# Mutating a minibinder against a DUF2513 domain-containing protein from Staphylococcus xylosus

Target sequence, possibly one domain of the protein: MCKGVFYLKLNQDCLRDLMLELEDKLFINTHIYTDEFRTLEIFNKYSDEDVYYSLKQLIKMGLIDGATKNQAATVQPYYIDVYDIEPKGHEFLNNVRDENVWKETKKRISKFASVSIPVLQQVSKAVIQKMAGLS

Starting binder: MTEEEAKALYKALFDRETKKLRELKLERAELIEKGKTPEEEAEYQRRMKAILARLRAILAWYKEFKKEQKEKNQ

Backbone model:
């Protein structure tokens, strides 16, 4: 087993589940800081590596507002501040919240060598349009 | 203890503490609106630490239970 190597592969289920839990835990004018973040239920289902990579990708791609700070070559940030979900983060959640949409989205992305958040956004939109008969 | 019993206990404990956390954060939001005192901020931080410590303990316990179940099934 490769230890000490952090894989840069997005776990799509973890990403979705993290967004769902953040939506549940965030409300107006509140923050989730480092100590509170570490108490999220998401850590029951996914590795630290998957959770923190998902968090960083969500921040980088502008789906949530926040910041992380890491020491070099570490998995766990020593500082976390998450405080909002951006409009396109809400749009993503609304698209993938439905289990049928999510299952079909994952099926379609299994055809790609790698998958990023923009690809997930595009594919989930296409799945919803197909299921609603809009093209 | 069975997996079903452990999951039910975990859910009960975690939901109870999460409710306390949500209520505390809402209480603090009202204090911020009024211009909280240093004393009120210190009390918030103390209560927050206690809730988070209990949540960490609940998570650690449930993670250990699941690890032990996985080892028994091997």
């Amino acid at each position: 087993m490769c230890k000490g190597v952090f894989y840069l592969k997005l776990n799509q289920d973890c990403l979705r589940d993290l967004m769902l839990e953040l939506e549940d835990k965030l409300f107006i004018n509140t923050h989730i800081y480092t100590d509170e973040f570490r108490t999220l239920e998401i850590f029951n289902k996914y590795s630290d590596e998957d959770v923190y990579y998902s968090l960083k990708q969500l921040i980088k791609m502008g789906l949530i507002d926040g910041a992380t700070k890491n020491q070099a070559a570490t998995v766990q940030p020593y500082y976390i501040d998450v405080y909002d979900i951006e409009p396109k983060g809400h749009e993503f959640l609304n698209n993938v919240r439905d289990e049928n949409v999510w299952k079909e989205t994952k099926k379609r992305i299994s055809k790609f060598a790698s998958v990023s958040i923009p690809v997930l956004q595009q594919v989930s939109k296409a799945v919803i349009q197909k299921m609603a008969g809009l093209s | 203890m069975t997996e079903e019993e452990a999951k039910a206990l975990y859910k009960a404990l975690f939901d109870r503490e999460t409710k306390k956390l949500r209520e505390l954060k809402l209480e603090r939001a009202e204090l911020i609106e009024k211009g909280k005192t240093p004393e009120e901020e210190a009390e918030y931080q103390r209560r927050m630490k206690a809730i988070l410590a209990r949540l960490r303990a609940i998570l650690a316990w449930y993670k250990e239970f699941k690890k032990e179940q996985k080892e028994k099934n091997q």

All structures and binding effects here are model predictions, and experiments might show otherwise.

## Candidate 1: Y10H/L55E

Y10H/L55E was predicted to destabilize the complex greatly. On binder helix 1, Tyr10 had packed against target Glu41 and hydrogen-bonded to it and Asn44; the shorter histidine reached only Asn44. On helix 2, Glu55 kept leucine's packing against target Thr39 and added a hydrogen bond, but its charge may have suited this acidic surface poorly.

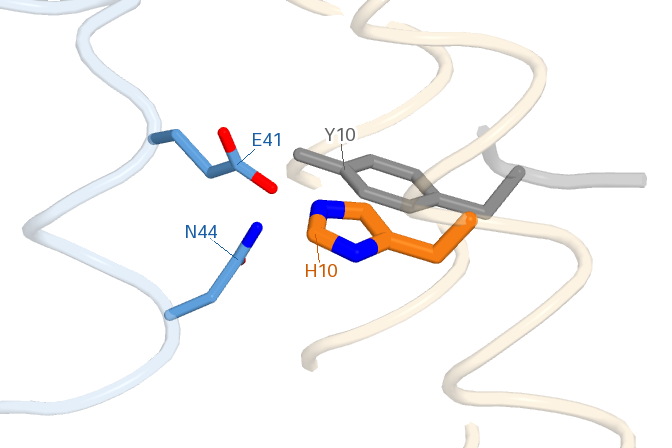
Y10H near target Glu41 and Asn44, with the old side chain gray, the new one orange and target residues blue. Each close-up shows one of several predicted models, with close polar atoms joined by dashes; the description keeps to bonds found in a majority of the models.

## Candidate 2: Y10W/L21Q/L59I/K66R

Y10W/L21Q/L59I/K66R brought a large predicted loss against the running best, still the starting design. Trp10 packed against target Glu41 and Asn44 without tyrosine's hydrogen bonds, while Gln21 traded packing on target Glu36 for a hydrogen bond. Ile59 and Arg66 preserved their predecessors' contacts, but binder Lys63 came near the similarly charged target Arg38.

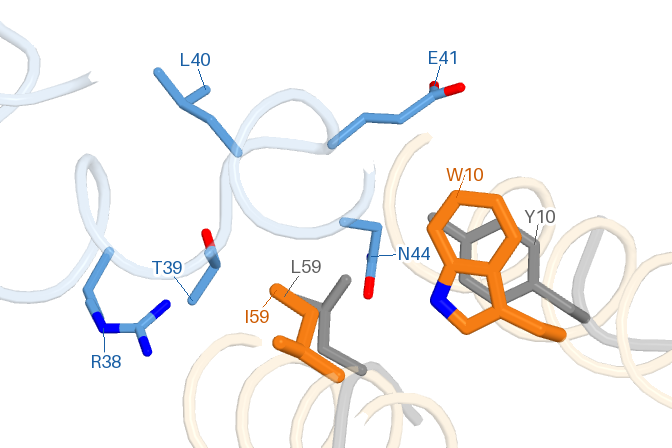
L59I and Y10W with target Thr39, Glu41 and Asn44.

## Candidate 3: F14M/R54E/L59K/K66Q

F14M/R54E/L59K/K66Q was predicted to be strongly deleterious, and no reliable binding pose emerged. Binder Phe14 had rested on target Glu41, Leu59 on Thr39, and Lys66 had hydrogen-bonded to the Asn44 backbone. Disturbing these together may have been too much; binder Arg54 had no steady contact to lose.

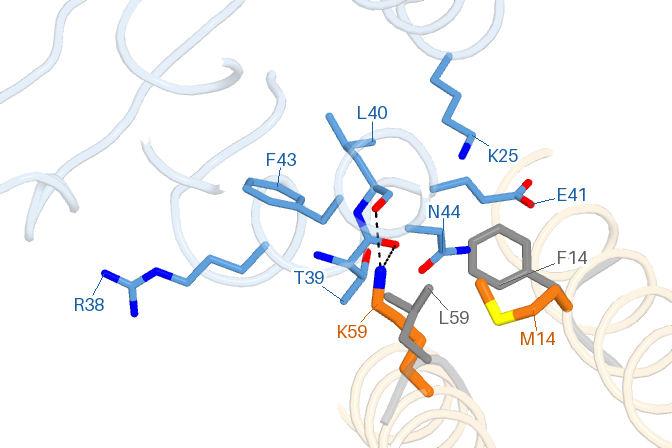
L59K and F14M with target Thr39, Leu40 and Glu41.

## Candidate 4: L21R/L26V

A large predicted loss followed L21R/L26V, leaving the pose uncertain. The binder's leucines had packed against target Glu36 and Phe27, respectively. Arginine could in principle pair with glutamate, but it replaced a compact nonpolar surface, and valine has less reach and favors helices less than leucine.

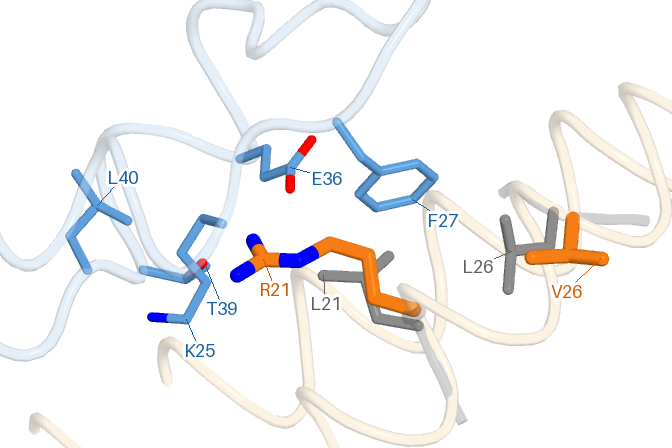
L21R/L26V laid onto the earlier pose, near target Phe27 and Glu36.

## Candidate 5: L21F/L52F

L21F/L52F was predicted to destabilize the complex severely, with no dependable pose. Both binder leucines had touched target Glu36, with Leu52 also lying against Asp35 and Thr39. Two rigid rings may have crowded this stretch of target helix.

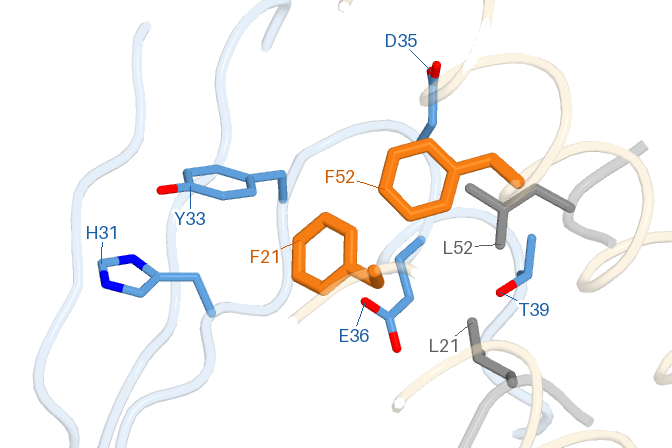
L52F and L21F beside target Asp35, Glu36 and Thr39.

## Candidate 6: R22Q/L59F

For R22Q/L59F the predicted loss was large, and the binder could not be placed reliably. Binder Arg22 had packed against target Phe27, and Leu59 against Thr39. Glutamine offers an aromatic ring less surface than arginine does, while phenylalanine may have fitted poorly beside the threonine.

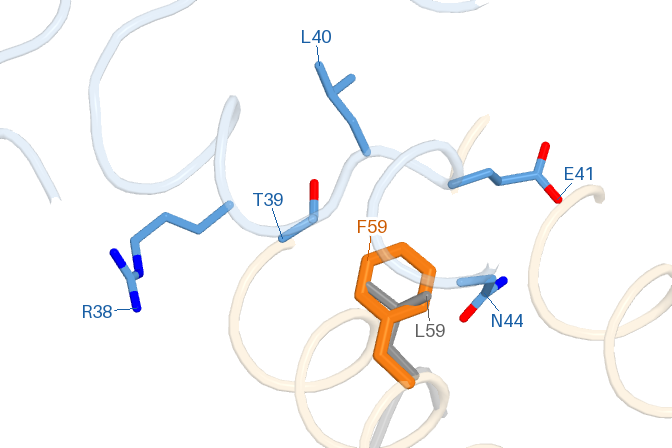
L59F laid onto the earlier pose, near target Thr39 and Leu40.

## Candidate 7: F14P/R22V/L52I/L59F

F14P/R22V/L52I/L59F was predicted to be highly deleterious and yielded no trustworthy pose. It altered the binder's packing against target Glu41, Phe27 and the Asp35 to Thr39 stretch at once. Proline, lacking a backbone amide hydrogen, may also have distorted helix 1.

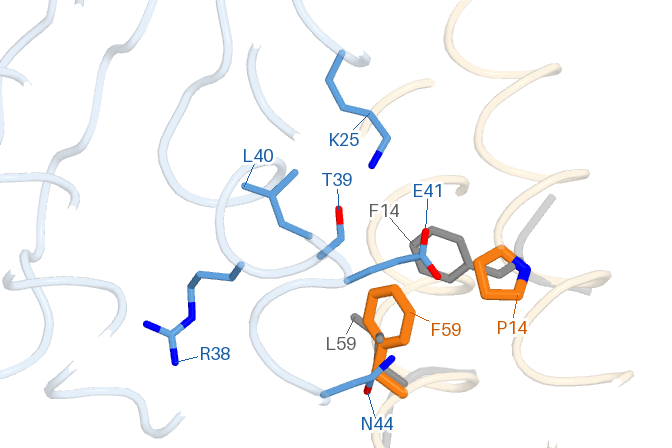
L59F and F14P laid onto the earlier pose, near target Thr39 and Glu41.

## Candidate 8: R22K/L52F/L59Q/K66Q

R22K/L52F/L59Q/K66Q produced a plain predicted loss. Binder Lys22 and Phe52 retained the old packing, so a ring could be accommodated at position 52. Gln59 added hydrogen bonds to the backbone of target Thr39 and Leu40, whereas Gln66 lost lysine's bond to Asn44, one possible source of the decline.

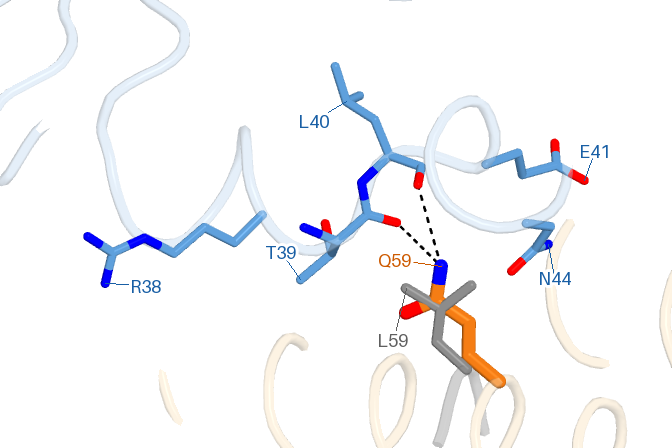
L59Q beside target Thr39, Leu40 and Asn44.

## Candidate 9: R22M/K25Q/L26V/L52I

R22M/K25Q/L26V/L52I was predicted to destabilize the complex sharply, and its pose was unresolved. Binder Lys25 had packed against target Phe27, hydrogen-bonded to the His31 backbone and formed a salt bridge with Glu36, which neutral glutamine cannot do. The other mutations changed packing residues at Phe27 and Glu36, so no single cause stood out.

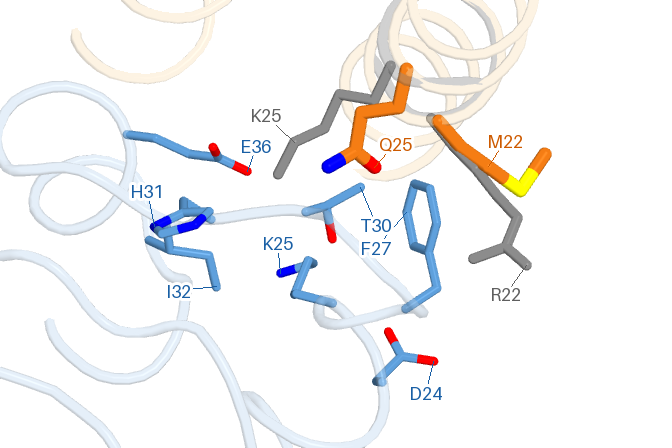
K25Q and R22M laid onto the earlier pose, near target Phe27, His31 and Glu36.

## Candidate 10: L52Y/L59W

With L52Y/L59W came a large predicted loss and no credible pose. Both helix 2 leucines had packed against target Thr39, and their aromatic replacements may together have been too bulky for that surface.

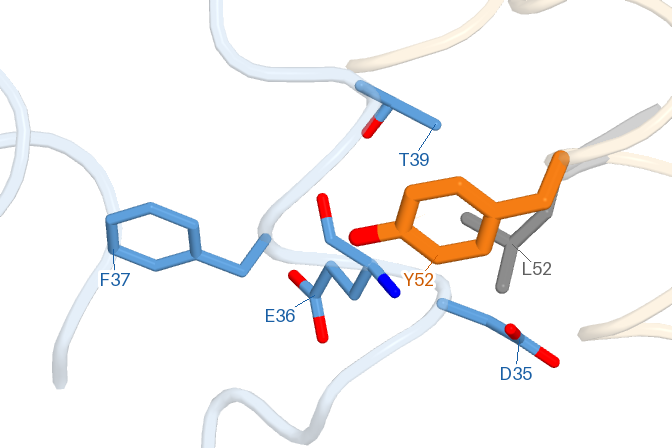
L52Y laid onto the earlier pose, beside target Asp35, Glu36 and Thr39.

## Candidate 11: F14W/R22K/L26Y/L52V

F14W/R22K/L26Y/L52V was predicted to be strongly deleterious, with the binder's placement uncertain. It enlarged the side chains facing target Glu41 and Phe27 at positions 14 and 26, and shortened the one facing Asp35, Glu36 and Thr39. These shape changes seemed likelier causes than Lys22, which had preserved its packing in candidate 8.

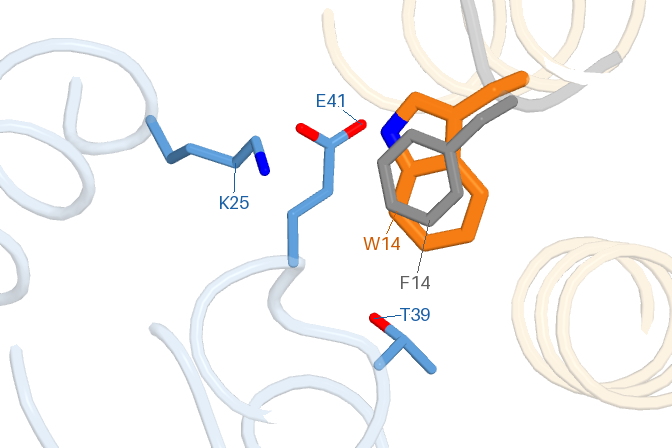
F14W with target Lys25, Thr39 and Glu41.

## Candidate 12: L59H/K66Q

L59H/K66Q was predicted to destabilize the complex. His59 kept leucine's packing on target Thr39 and added a bond to its backbone, but Gln66 again lost contact with Asn44. Although binder Lys11 gained a salt bridge with target Glu41, Tyr10 lost its hydrogen bond there and Leu52 slipped off Thr39.

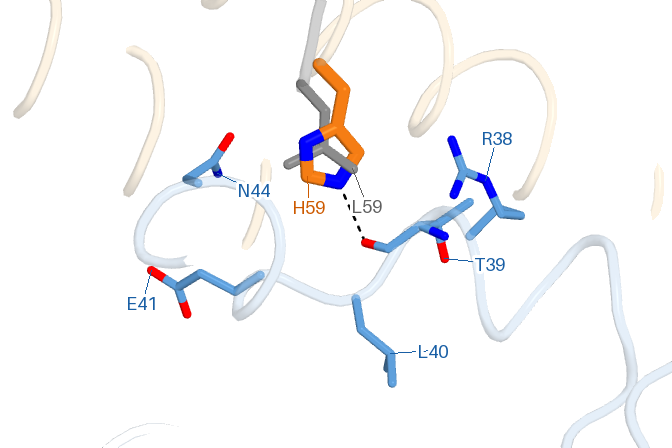
L59H near target Thr39, Leu40 and Asn44.

## Candidate 13: Y10R/R56Y

Y10R/R56Y was predicted to be beneficial and became the running best. Binder Arg10 only grazed target Glu41 and Asn44, and Tyr56, like the arginine before it, made little contact, so direct interactions did not explain the gain. Helix 2 may have settled more favorably: Leu59 gained packing on target Leu40 and bonded to Asn44 through its own backbone, and Tyr62 packed on Asn44, although Lys66 lost its hydrogen bond.

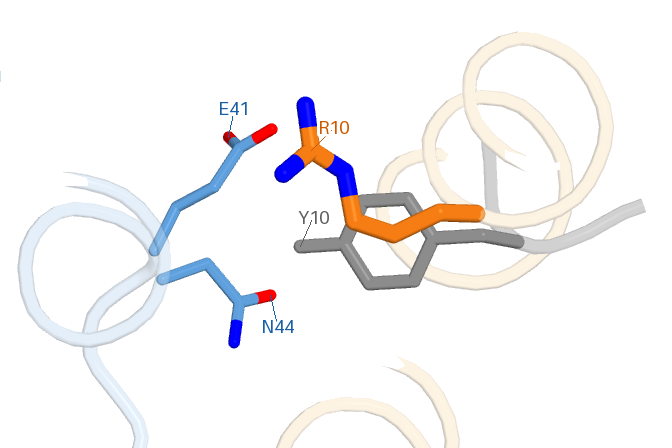
Y10R beside target Glu41 and Asn44.

## Candidate 14: R10S/K66T

R10S/K66T caused a large predicted loss against the new running best, with no reliable pose. Neither binder residue had been making firm contact, which left the result largely unexplained. Removing two positive charges may have weakened longer-range attraction to the target's acidic residues.

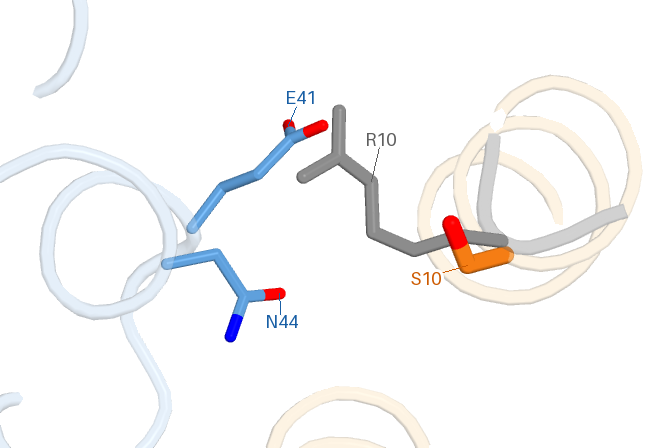
R10S laid onto the earlier pose, near target Glu41 and Asn44.

## Candidate 15: L52R/Y62T

L52R/Y62T was predicted to be severely deleterious, and no convincing pose was found. Binder Leu52 had packed against target Asp35, Glu36 and Thr39, and Tyr62 against Asn44. Arginine's complementary charge apparently could not make up for changing both packing surfaces.

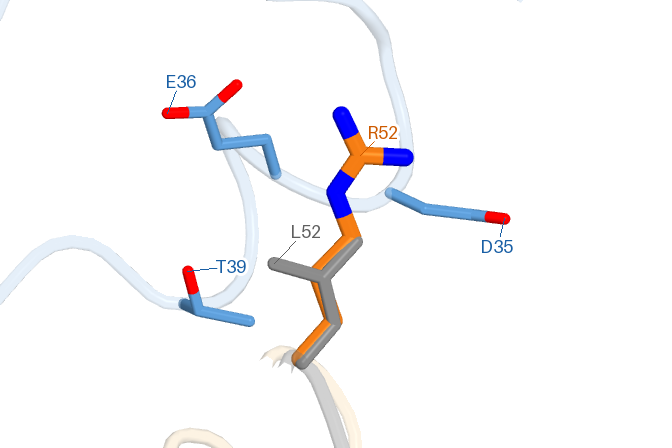
L52R laid onto the earlier pose, beside target Asp35, Glu36 and Thr39.

## Candidate 16: T18R/K19A/M48L/L59N

T18R/K19A/M48L/L59N was predicted to stabilize the complex and became the running best, retaining Y10R/R56Y. Binder Arg18 kept threonine's packing against target Lys25 and, despite their like charges, added a salt bridge with Glu36. Asn59 exchanged leucine's packing for hydrogen bonds to the target's Thr39 backbone and Asn44. Binder Arg10 now packed on Glu41, and Lys66 regained its bond to the Asn44 backbone.

Positions 19 and 48 made no steady target contact before or after. The new polar contacts were a plausible source of the gain, though no mutation was tested alone.

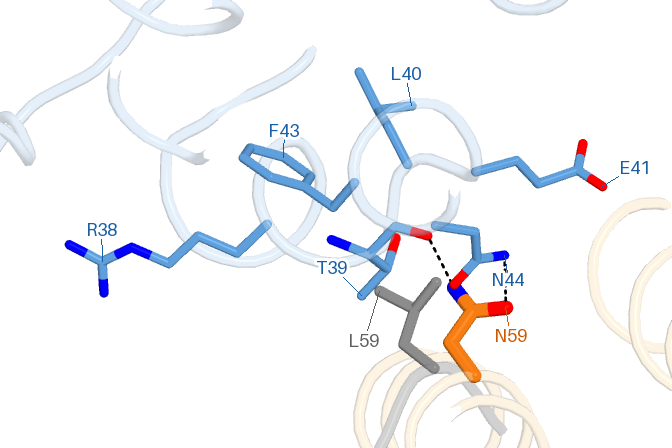
L59N among target Thr39, Leu40, Phe43 and Asn44.

## Candidate 17: F14L/K25I

The predicted loss from F14L/K25I was large, and the pose became uncertain. Leucine removed the binder's ring against target Glu41. Isoleucine might pack near target Phe27 and Thr30, but could reproduce neither lysine's side-chain hydrogen bonding near His31 nor its salt bridge with Glu36.

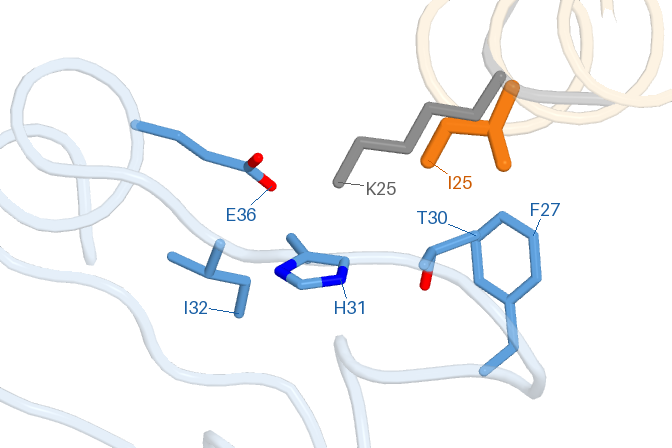
K25I laid onto the earlier pose, near target Phe27, His31 and Glu36.

## Candidate 18: F14R/A53P

F14R/A53P was predicted to destabilize the complex greatly. Binder Arg14 kept the packing on target Glu41 and added a salt bridge there and a bond to the Thr39 backbone, but approached the positive target Lys25. Meanwhile binder Arg10 and Arg18 lost their salt bridges with Glu41 and Glu36, suggesting that the new arginine disrupted existing pairs. Pro53 had no steady target contact but may have strained helix 2.

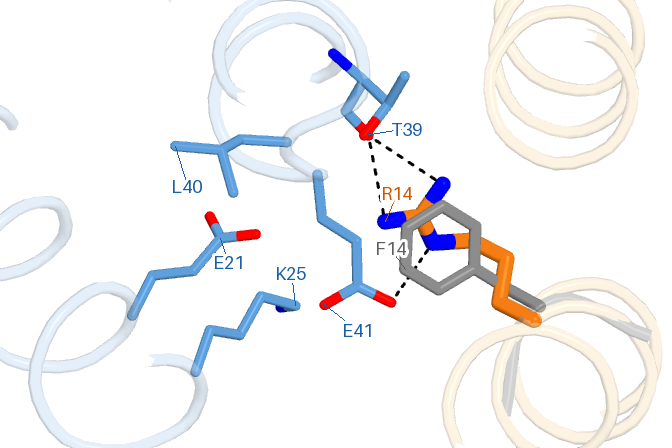
F14R near target Lys25, Thr39 and Glu41.

## Candidate 19: R18K/L55K

R18K/L55K was predicted to be highly deleterious and gave no dependable pose. Lysine preserved the charge at binder position 18 but lacked the broad guanidinium group that had paired with target Glu36. L55K also replaced nonpolar packing against target Thr39 with a charged side chain.

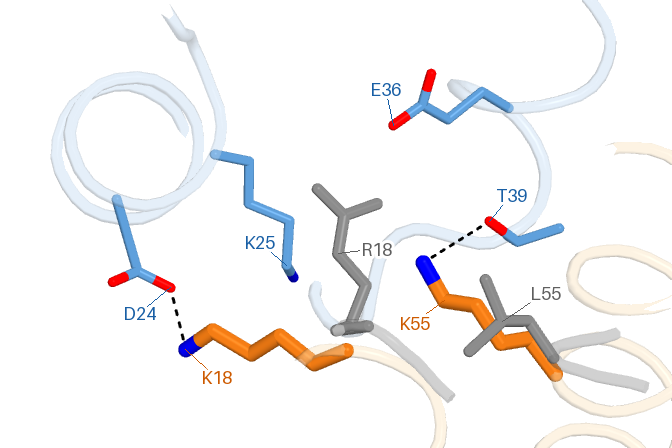
R18K/L55K laid onto the earlier pose, near target Lys25, Glu36 and Thr39.

## The final design and the target's preferences

Candidate 16 was the best overall, carrying Y10R/T18R/K19A/M48L/R56Y/L59N for a large predicted gain over the start, with a confidently modelled interface.

Final binder: MTEEEAKALRKALFDRERAKLRELKLERAELIEKGKTPEEEAEYQRRLKAILARLYAINAWYKEFKKEQKEKNQ

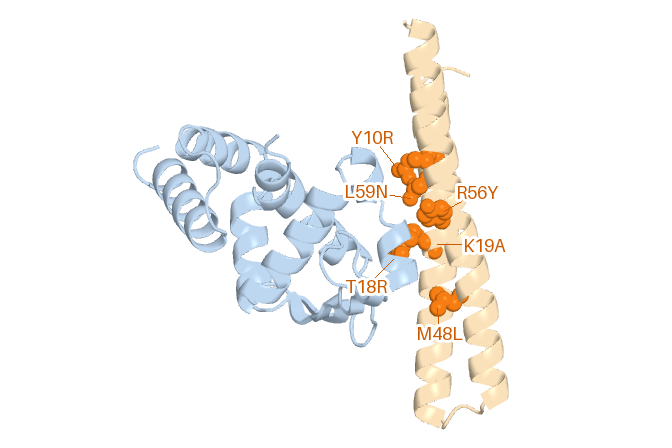
The final complex, with the target pale blue, the binder pale orange and side chains that differ from the start as orange spheres.

The predictions favored long, positive side chains at the target's glutamates: binder Arg10 at Glu41, and Arg18 and Lys25 at Glu36. They also favored keeping the original packing, with Phe14 on target Glu41, Arg22 and Leu26 on Phe27, and leucines 21, 52 and 55 along the Asp35 to Thr39 stretch. At the target's Thr39 to Asn44 segment they favored hydrogen-bond donors, namely binder Asn59, Lys63 (bonding to the Phe43 backbone) and Lys66.

The predictions disfavored helical prolines, pairs of bulky aromatics in place of leucines, charges at positions 21, 52 and 55, and removal of the charge from binder Lys25 or Lys66. Every candidate combined mutations, so these preferences remain inferences, and added salt bridges or hydrogen bonds often failed to bring a predicted gain when existing contacts were lost.